# Editing an antibody against a bacterial DUF3883 protein

The target is a bacterial protein containing DUF3883, a domain of unknown function. The site in play spans the helix at the start of its sequence and the strands and loops beside it. The binder is an antibody Fv.

Target sequence: MQVAWAYEEALGAQVYDVSTPEKAQLAGLDQWPGFDLLSRRPSGDQRCIEVKGRRAVGDVELKDNEWAKSANLREQYWLYVVYDCASAYPRLLRVADPFATLLVRAKGGVVIAESSVFEAAEELNP

Starting design: VH: QVQLQQWGAGLLKPSETLSLTCGVYGESLSNSILSWVRQPPGKRLEWIGEITFDGEINYHPSLKSRVTISLDMSKNQFSLNLTSVTAADTAVYFCARLVLGSTDPRMPWGQGTLVTVSS VL: DIQMTQSPSFVSASVGDRVTITCRASQGINSQLAWYQQKPGKAPKLVIYAADKLQSGVPSRFSGSGSGTEFTLTISSLQPEDFATYYCQHSFGYKSFGQGTKLEIK

Predicted structure:
Amino acid sequence: MQVAWAYEEALGAQVYDVSTPEKAQLAGLDQWPGFDLLSRRPSGDQRCIEVKGRRAVGDVELKDNEWAKSANLREQYWLYVVYDCASAYPRLLRVADPFATLLVRAKGGVVIAESSVFEAAEELNP
Amino acid sequence: QVQLQQWGAGLLKPSETLSLTCGVYGESLSNSILSWVRQPPGKRLEWIGEITFDGEINYHPSLKSRVTISLDMSKNQFSLNLTSVTAADTAVYFCARLVLGSTDPRMPWGQGTLVTVSS
Amino acid sequence: DIQMTQSPSFVSASVGDRVTITCRASQGINSQLAWYQQKPGKAPKLVIYAADKLQSGVPSRFSGSGSGTEFTLTISSLQPEDFATYYCQHSFGYKSFGQGTKLEIK
Repeated sequence: MQVAWAYEEALGAQVYDVSTPEKAQLAGLDQWPGFDLLSRRPSGDQRCIEVKGRRAVGDVELKDNEWAKSANLREQYWLYVVYDCASAYPRLLRVADPFATLLVRAKGGVVIAESSVFEAAEELNP
Repeated sequence: QVQLQQWGAGLLKPSETLSLTCGVYGESLSNSILSWVRQPPGKRLEWIGEITFDGEINYHPSLKSRVTISLDMSKNQFSLNLTSVTAADTAVYFCARLVLGSTDPRMPWGQGTLVTVSS
Repeated sequence: DIQMTQSPSFVSASVGDRVTITCRASQGINSQLAWYQQKPGKAPKLVIYAADKLQSGVPSRFSGSGSGTEFTLTISSLQPEDFATYYCQHSFGYKSFGQGTKLEIK
């Protein structure tokens, strides 16, 4: 979460932690939205961000409610994956609209293939 | 360990296009925000714009119509193009790299390139 | 556009002095402010980020404070190597620098 937050702030966004009902209320939301970060640009551009961290590169899991939220919010919903999250310089990958763009399999939620994350990451895929 | 080196033409005529390139050596560009900043002689720093390693771009509103920043991940290089230059564009141009991680950020800079636009 | 105004523009001080530099934004920028140090002929160096966070390798005599529209950089006991020009920079949407504060030895 720290790397994702810092990255959005460095790009000029206002960032809010909305990861719990209490934090969402402090950020001025009427209801808990079901994702981790809300990122707003002064232009009005807004990202609903779910953050997933992994110590090493591997598959990423979304819970049933997180996957449902991705389907409801579509282009506004973002998956930020932080690989090597215990290292000094974790690798951040930003994926818009994971419901439409990622290859998944079911497991009481969805499992997203590592290769799908790398291919779908914004513009400058490795 | 990380080193930024800049290159490009230092003398331009009015209406030409300024073109500078910055190479990043010693590390991959992961998590990087790559920026251009200029300083007219004896004046304040002016932020020009930035590009992220995954392609998000921001420009200063006053320059947006003339500026293009681009990134070549395969060469670890990013560049600045500024069209229709005038004498007001005479400045030392710096490239910089902001690296975000679990620890404090790091921000290495290039040494600067003086660009002079003749009258 | 967001205007960043620094005060004072110029400080004359002695080694050991406490120095405070102020930066005012024309609108609220939360804590999205950084402080840079620049010596003549050199690239700037980041000193403070996120209004109050000290960059790695910067001496603890440097500190930052403020939020919203008013921010300060404080050097608690001035050292010879601290004589430089200091710039604030907002990062609210885009980035822009203040006009600078030149800190000179008295």

Every structure and binding outcome here is computed, and none is measured. Antibody residues carry the prefix VH or VL, and all others belong to the target. Numbering runs sequentially along each chain.

In the starting model, VH I33, VH F53 and VH L100 gather on the helix's hydrophobic face, formed by Y7, A10 and L11. Nearby, VH D54 and VH E56 face a cluster of arginines, while VL hydrogen-bonds to the backbone where the helix ends. Each round edits the incumbent, the best design so far.

## Round 1: VH F53Y, VH D54E, VH E56D

Does binding survive this trio of CDR-H2 edits intact? No, it is predicted to weaken sharply, and the starting design stays.

In the incumbent, VH F53 rests against Y7, VH D54 forms a salt bridge with R94, and VH E56 pairs with R41, R47 and R94. The variant yields no reliable pose. Both acids keep their charge but change length, so reach may matter, though the edits cannot be judged separately.

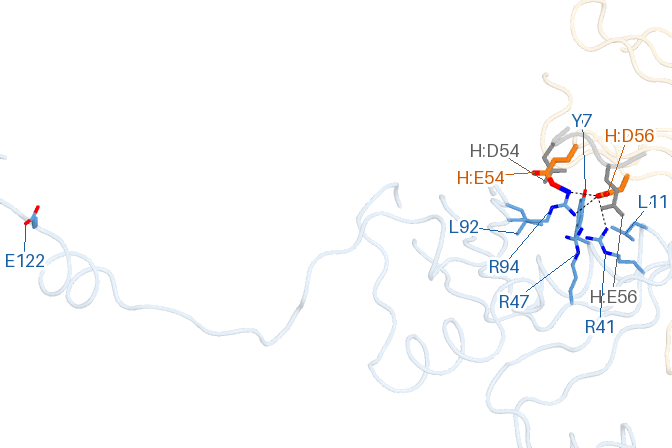
VH D54E and VH E56D near target R41, R47 and R94, with old side chains gray, new ones orange and target residues blue. Here and below, any dashes link polar atoms that lie close in one sampled model; a bond that most other predictions lack is treated as absent in the text.

## Round 2: VH E50Y, VH R106F

Is trading these charged residues for aromatics a favourable change? Yes, the prediction is favourable, and both edits carry forward.

VH E50 only grazes A10 and L11, whereas VH Y50 lies against L11 and hydrogen-bonds to its backbone. VH F106 gives up the arginine's hydrogen bond and nearly all its contact with Y89. Tyrosine plausibly suits the hydrophobic helix end better than an acid does, but either edit could contribute.

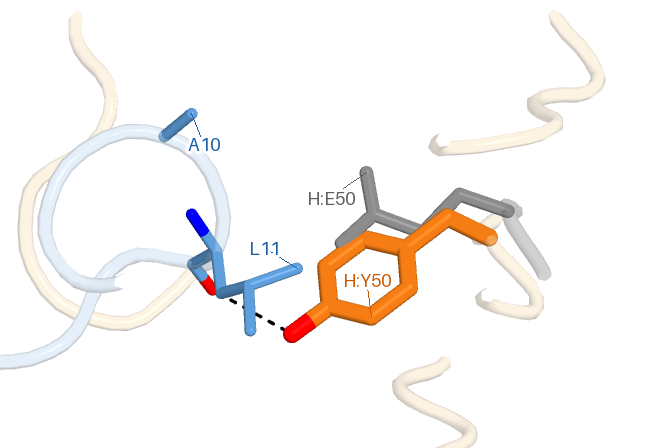
VH E50Y beside target A10 and L11.

## Round 3: VH S32L, VH D54S, VH L100Y

Does this variant hold onto the target as well as before? No, its predicted hold is far poorer, and the edits are dropped.

The incumbent bonds to Y7 through the backbone of VH S32, pairs VH D54 with R94, and fits VH L100 against A6 and Y7. The variant cannot be placed with confidence. Larger side chains may crowd the helix, and serine cannot replace a salt bridge.

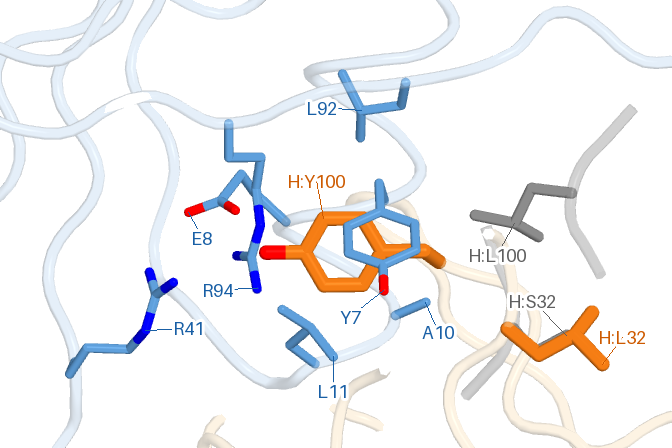
VH L100Y and VH S32L laid onto the earlier pose, near target Y7, A10 and L11.

## Round 4: VH E56N, VH L100P

Is this pair good or bad for binding? Very bad, by prediction, so the incumbent stays.

No trustworthy pose emerges. Asparagine lacks the charge that VH E56 offers the arginines, while proline may distort CDR-H3 where VH L100 meets A6 and Y7. Either could account for the loss.

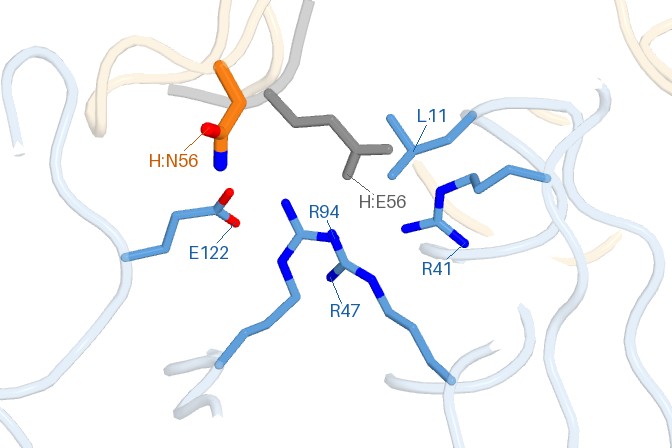
VH E56N laid onto the earlier pose, near target R41, R47 and R94.

## Round 5: VH L100V, VH S102H, VL S91Y

How does this variant fare against the incumbent? It fares better in the model and takes over.

VH V100 keeps the leucine's contacts with A6 and Y7. VH S102 bonds to the backbone of S87 and A88; VH H102 instead bonds to that of C85, staying against P90 and reaching V3. VL Y91 leans on E9, which the serine hardly reaches. The rings probably fill space that the serines leave open, though no single edit can claim the gain.

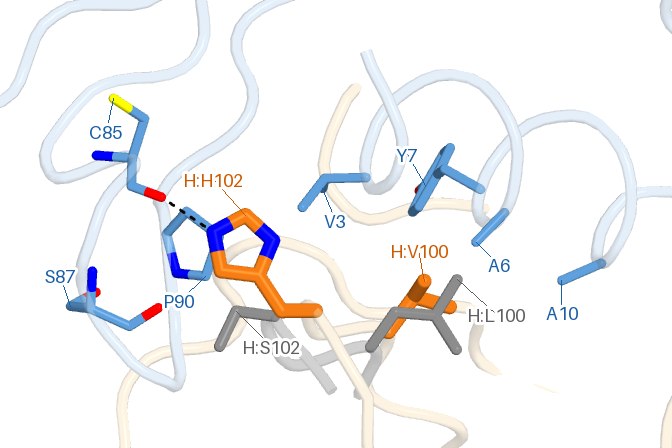
VH S102H and VH L100V among target V3, A6, Y7, C85 and P90.

## Round 6: VH F53Y, VH T103N

Do these edits weaken or strengthen binding? Neither: predicted binding is about steady, and they are not kept.

VH Y53 preserves the ring's contact with Y7 and adds a hydrogen bond to the backbone of L92. VH position 103 has no lasting target contact before or after. An added hydrogen bond need not pay off, perhaps because its partners must first give up water.

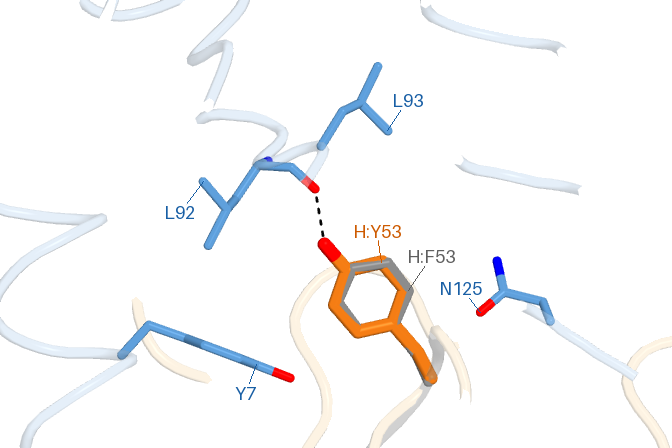
VH F53Y beside target Y7, L92 and L93.

## Round 7: VH Y50L, VH H102K

Does binding come through these two edits intact? Yes, it is predicted to be about the same, and the incumbent remains.

VH L50 still touches L11 but loses the tyrosine's bond to its backbone, which VH N58 now supplies. VH K102 leaves V3 and C85, keeps P90, and makes a backbone-to-backbone bond with A88. The new contacts seem to offset the lost ones.

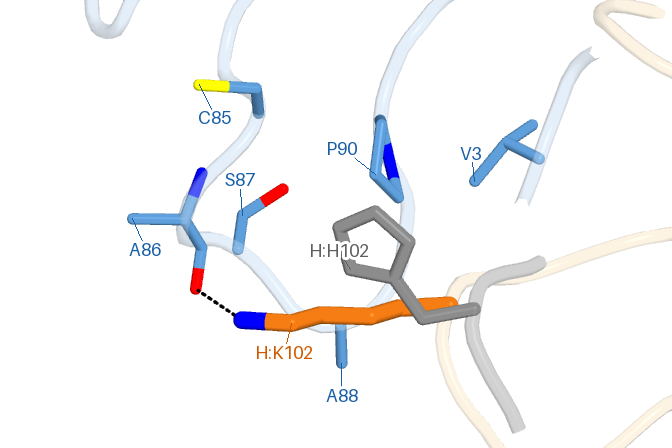
VH H102K among target V3, C85, A88 and P90.

## Round 8: VH F53Y, VH D104I, VL F92Y

Is this combination favourable for binding? Yes, it is predicted to be, and it becomes the incumbent.

VH Y53 again adds its bond to the backbone of L92. VL Y92 stays against Q14 and now hydrogen-bonds to it, while VL Y94 takes over the contact with P42. VH D104 only brushes Y89, and VH I104 makes no steady contact. Since VH F53Y brings no net gain in round 6, the other edits or the combination may be responsible.

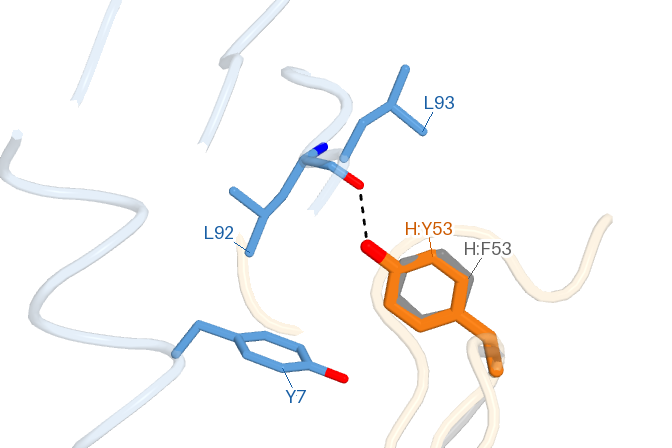
VH F53Y with target Y7, L92 and L93.

## Round 9: VH I33L, VH Y50R, VH E56G

Does the antibody still grip as well with these edits? No, its modelled grip is far weaker, and none is kept.

The variant has no dependable pose. Glycine removes the acid facing the arginine cluster, arginine puts a positive charge where VH Y50 meets L11, and leucine reshapes the side chain covering Y7, A10 and L11. Any of these could hurt.

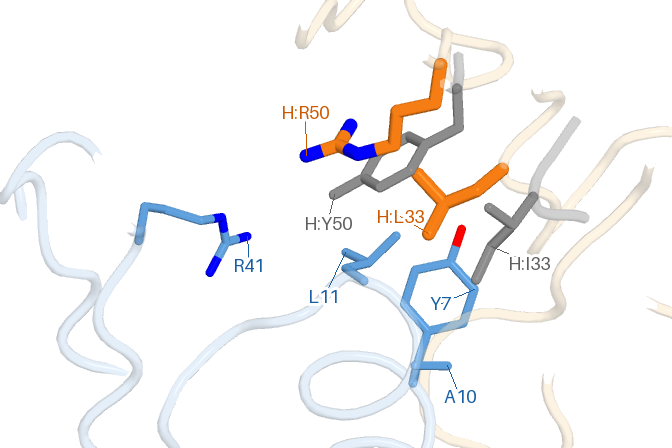
VH I33L and VH Y50R laid onto the earlier pose, near target Y7, A10, L11 and R41.

## Round 10: VH V100A, VL Y91D, VL Y92F

Good or bad for binding: this set of smaller side chains? Bad, by a large predicted margin, so the incumbent stands.

VH A100 keeps Y7 but loses A6. VL D91 gives up the tyrosine's packing against E9 and A10, and its charge may repel E9. VL F92 still touches Q14 but no longer hydrogen-bonds to it. VH H102 and VL Q32 also lose bonds to the target backbone, suggesting a wider loosening.

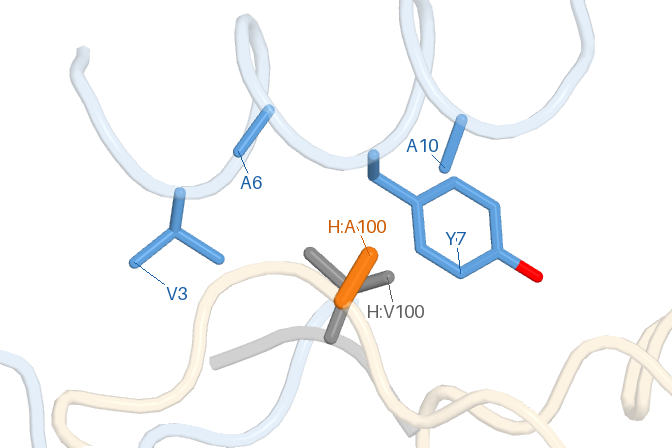
VH V100A beside target V3, A6, Y7 and A10.

## Round 11: VH S32T, VH G101S, VL Y92M

How does this version compare with the incumbent? It is predicted to fare worse and is set aside.

VH T32 retains the backbone bond to Y7, and VH S101, like the glycine, only skims the target. VL M92 lies against Q14 without the tyrosine's hydrogen bond, and VH H102 loses its bond to the backbone of S87. Those polar losses may explain the decline.

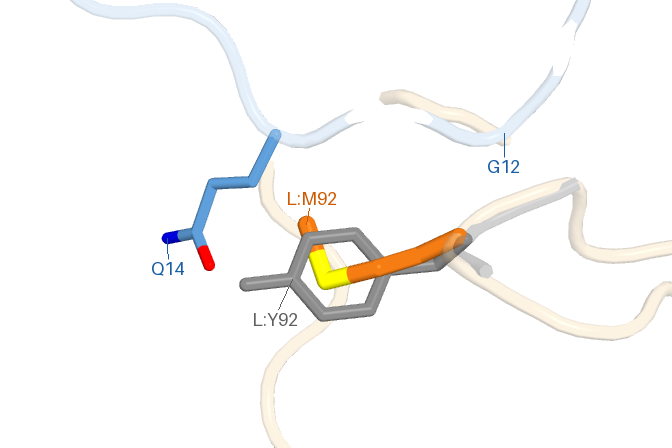
VL Y92M beside target G12 and Q14.

## Round 12: VH E56P, VH L98Y

Does this pair weaken or strengthen binding? It greatly weakens predicted binding and is discarded.

The model cannot settle on a pose. Proline offers R41, R47 and R94 no charge and restricts the loop's backbone. VH L98 scarcely reaches A10, so its contacts say little about what tyrosine does there.

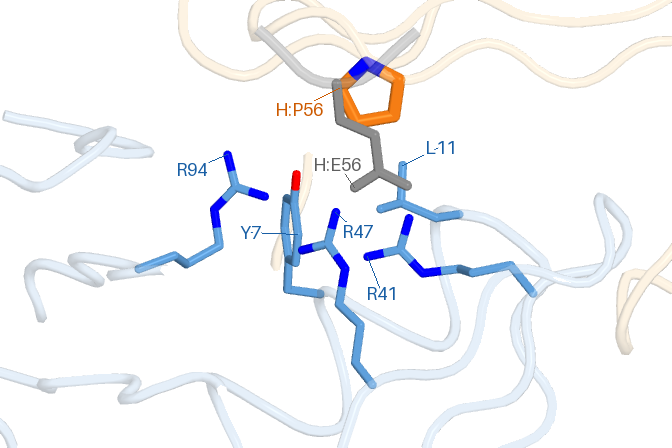
VH E56P near target R41, R47 and R94.

## Round 13: VH E56D, VH V100E

Does binding survive these acidic replacements? No, computed binding falls steeply, and the incumbent holds.

Again there is no convincing pose. Aspartate may be too short to span the arginines as VH E56 does, and VH E100 brings a charge to the valine's hydrophobic spot against A6 and Y7.

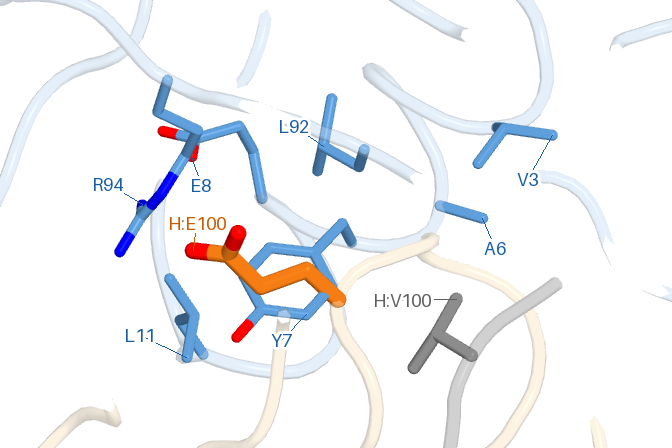
VH V100E laid onto the earlier pose, near target V3, A6 and Y7.

## Round 14: VL Q32R, VL Y91S, VL Y94L

Are these VL edits a favourable change? No, the prediction is strongly unfavourable, and they are not adopted.

VL R32 gains a salt bridge with E9 but loses the glutamine's bonds to the backbone of E9 and A13. VL S91 hardly reaches the helix, and VL L94 lets go of P42. The pose shifts, breaking hydrogen bonds from VH N31 and VH S32. The new contacts apparently cannot repay those losses.

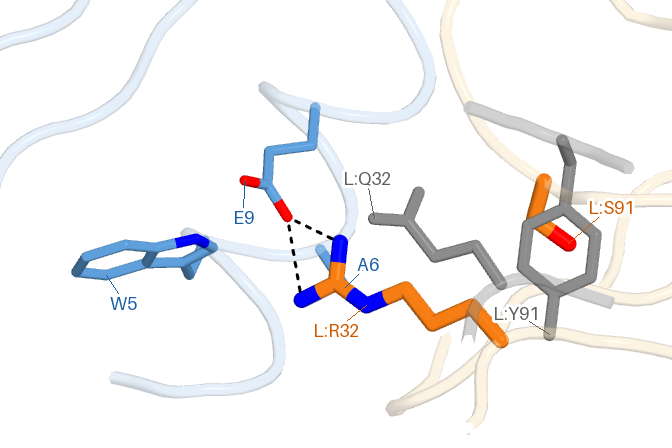
VL Q32R and VL Y91S near target W5, A6 and E9, with the old binder laid onto the new pose.

## What this target wants

The best design comes from round 8 and is predicted to bind far better than the start. It carries VH E50Y, VH F53Y, VH L100V, VH S102H, VH D104I, VH R106F, VL S91Y and VL F92Y.

Final design: VH: QVQLQQWGAGLLKPSETLSLTCGVYGESLSNSILSWVRQPPGKRLEWIGYITYDGEINYHPSLKSRVTISLDMSKNQFSLNLTSVTAADTAVYFCARLVVGHTIPFMPWGQGTLVTVSS VL: DIQMTQSPSFVSASVGDRVTITCRASQGINSQLAWYQQKPGKAPKLVIYAADKLQSGVPSRFSGSGSGTEFTLTISSLQPEDFATYYCQHYYGYKSFGQGTKLEIK

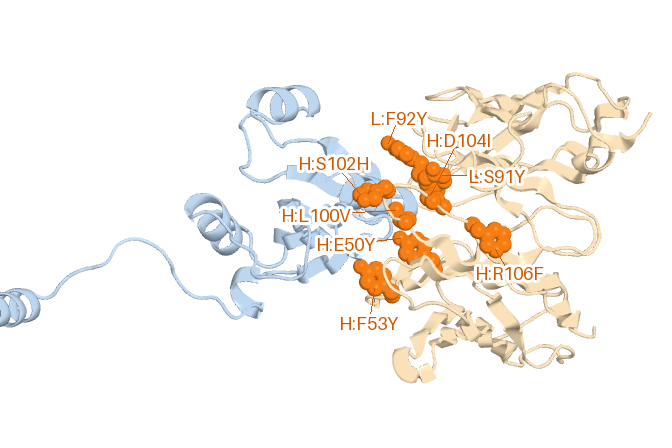
The final complex, with the target pale blue, the binder pale orange and side chains that differ from the start as orange spheres.

The predictions favour acids facing the arginine cluster: VH D54 at R94, and VH E56 across R41, R47 and R94. Every variant replacing either fares far worse, even when the charge is kept, although each also carries other edits.

On the helix, they favour well-fitted hydrophobic side chains: VH I33, valine or leucine at VH 100, and aromatic rings at VH 53 and VL 91. Tyrosine suits VH 50 and histidine suits VH 102, though leucine and lysine there together do about as well.

Around that core, they favour hydrogen bonds, with VH N31, VL Q32, VL G93 and VL K95 holding the target backbone and VL Y92 meeting Q14. As far as grouped edits can show, the things to avoid are altering the CDR-H2 acids, placing new acids against the helix, putting a tiny, bulky or proline residue at VH 100, and trading VL's packing and backbone bonds for a salt bridge.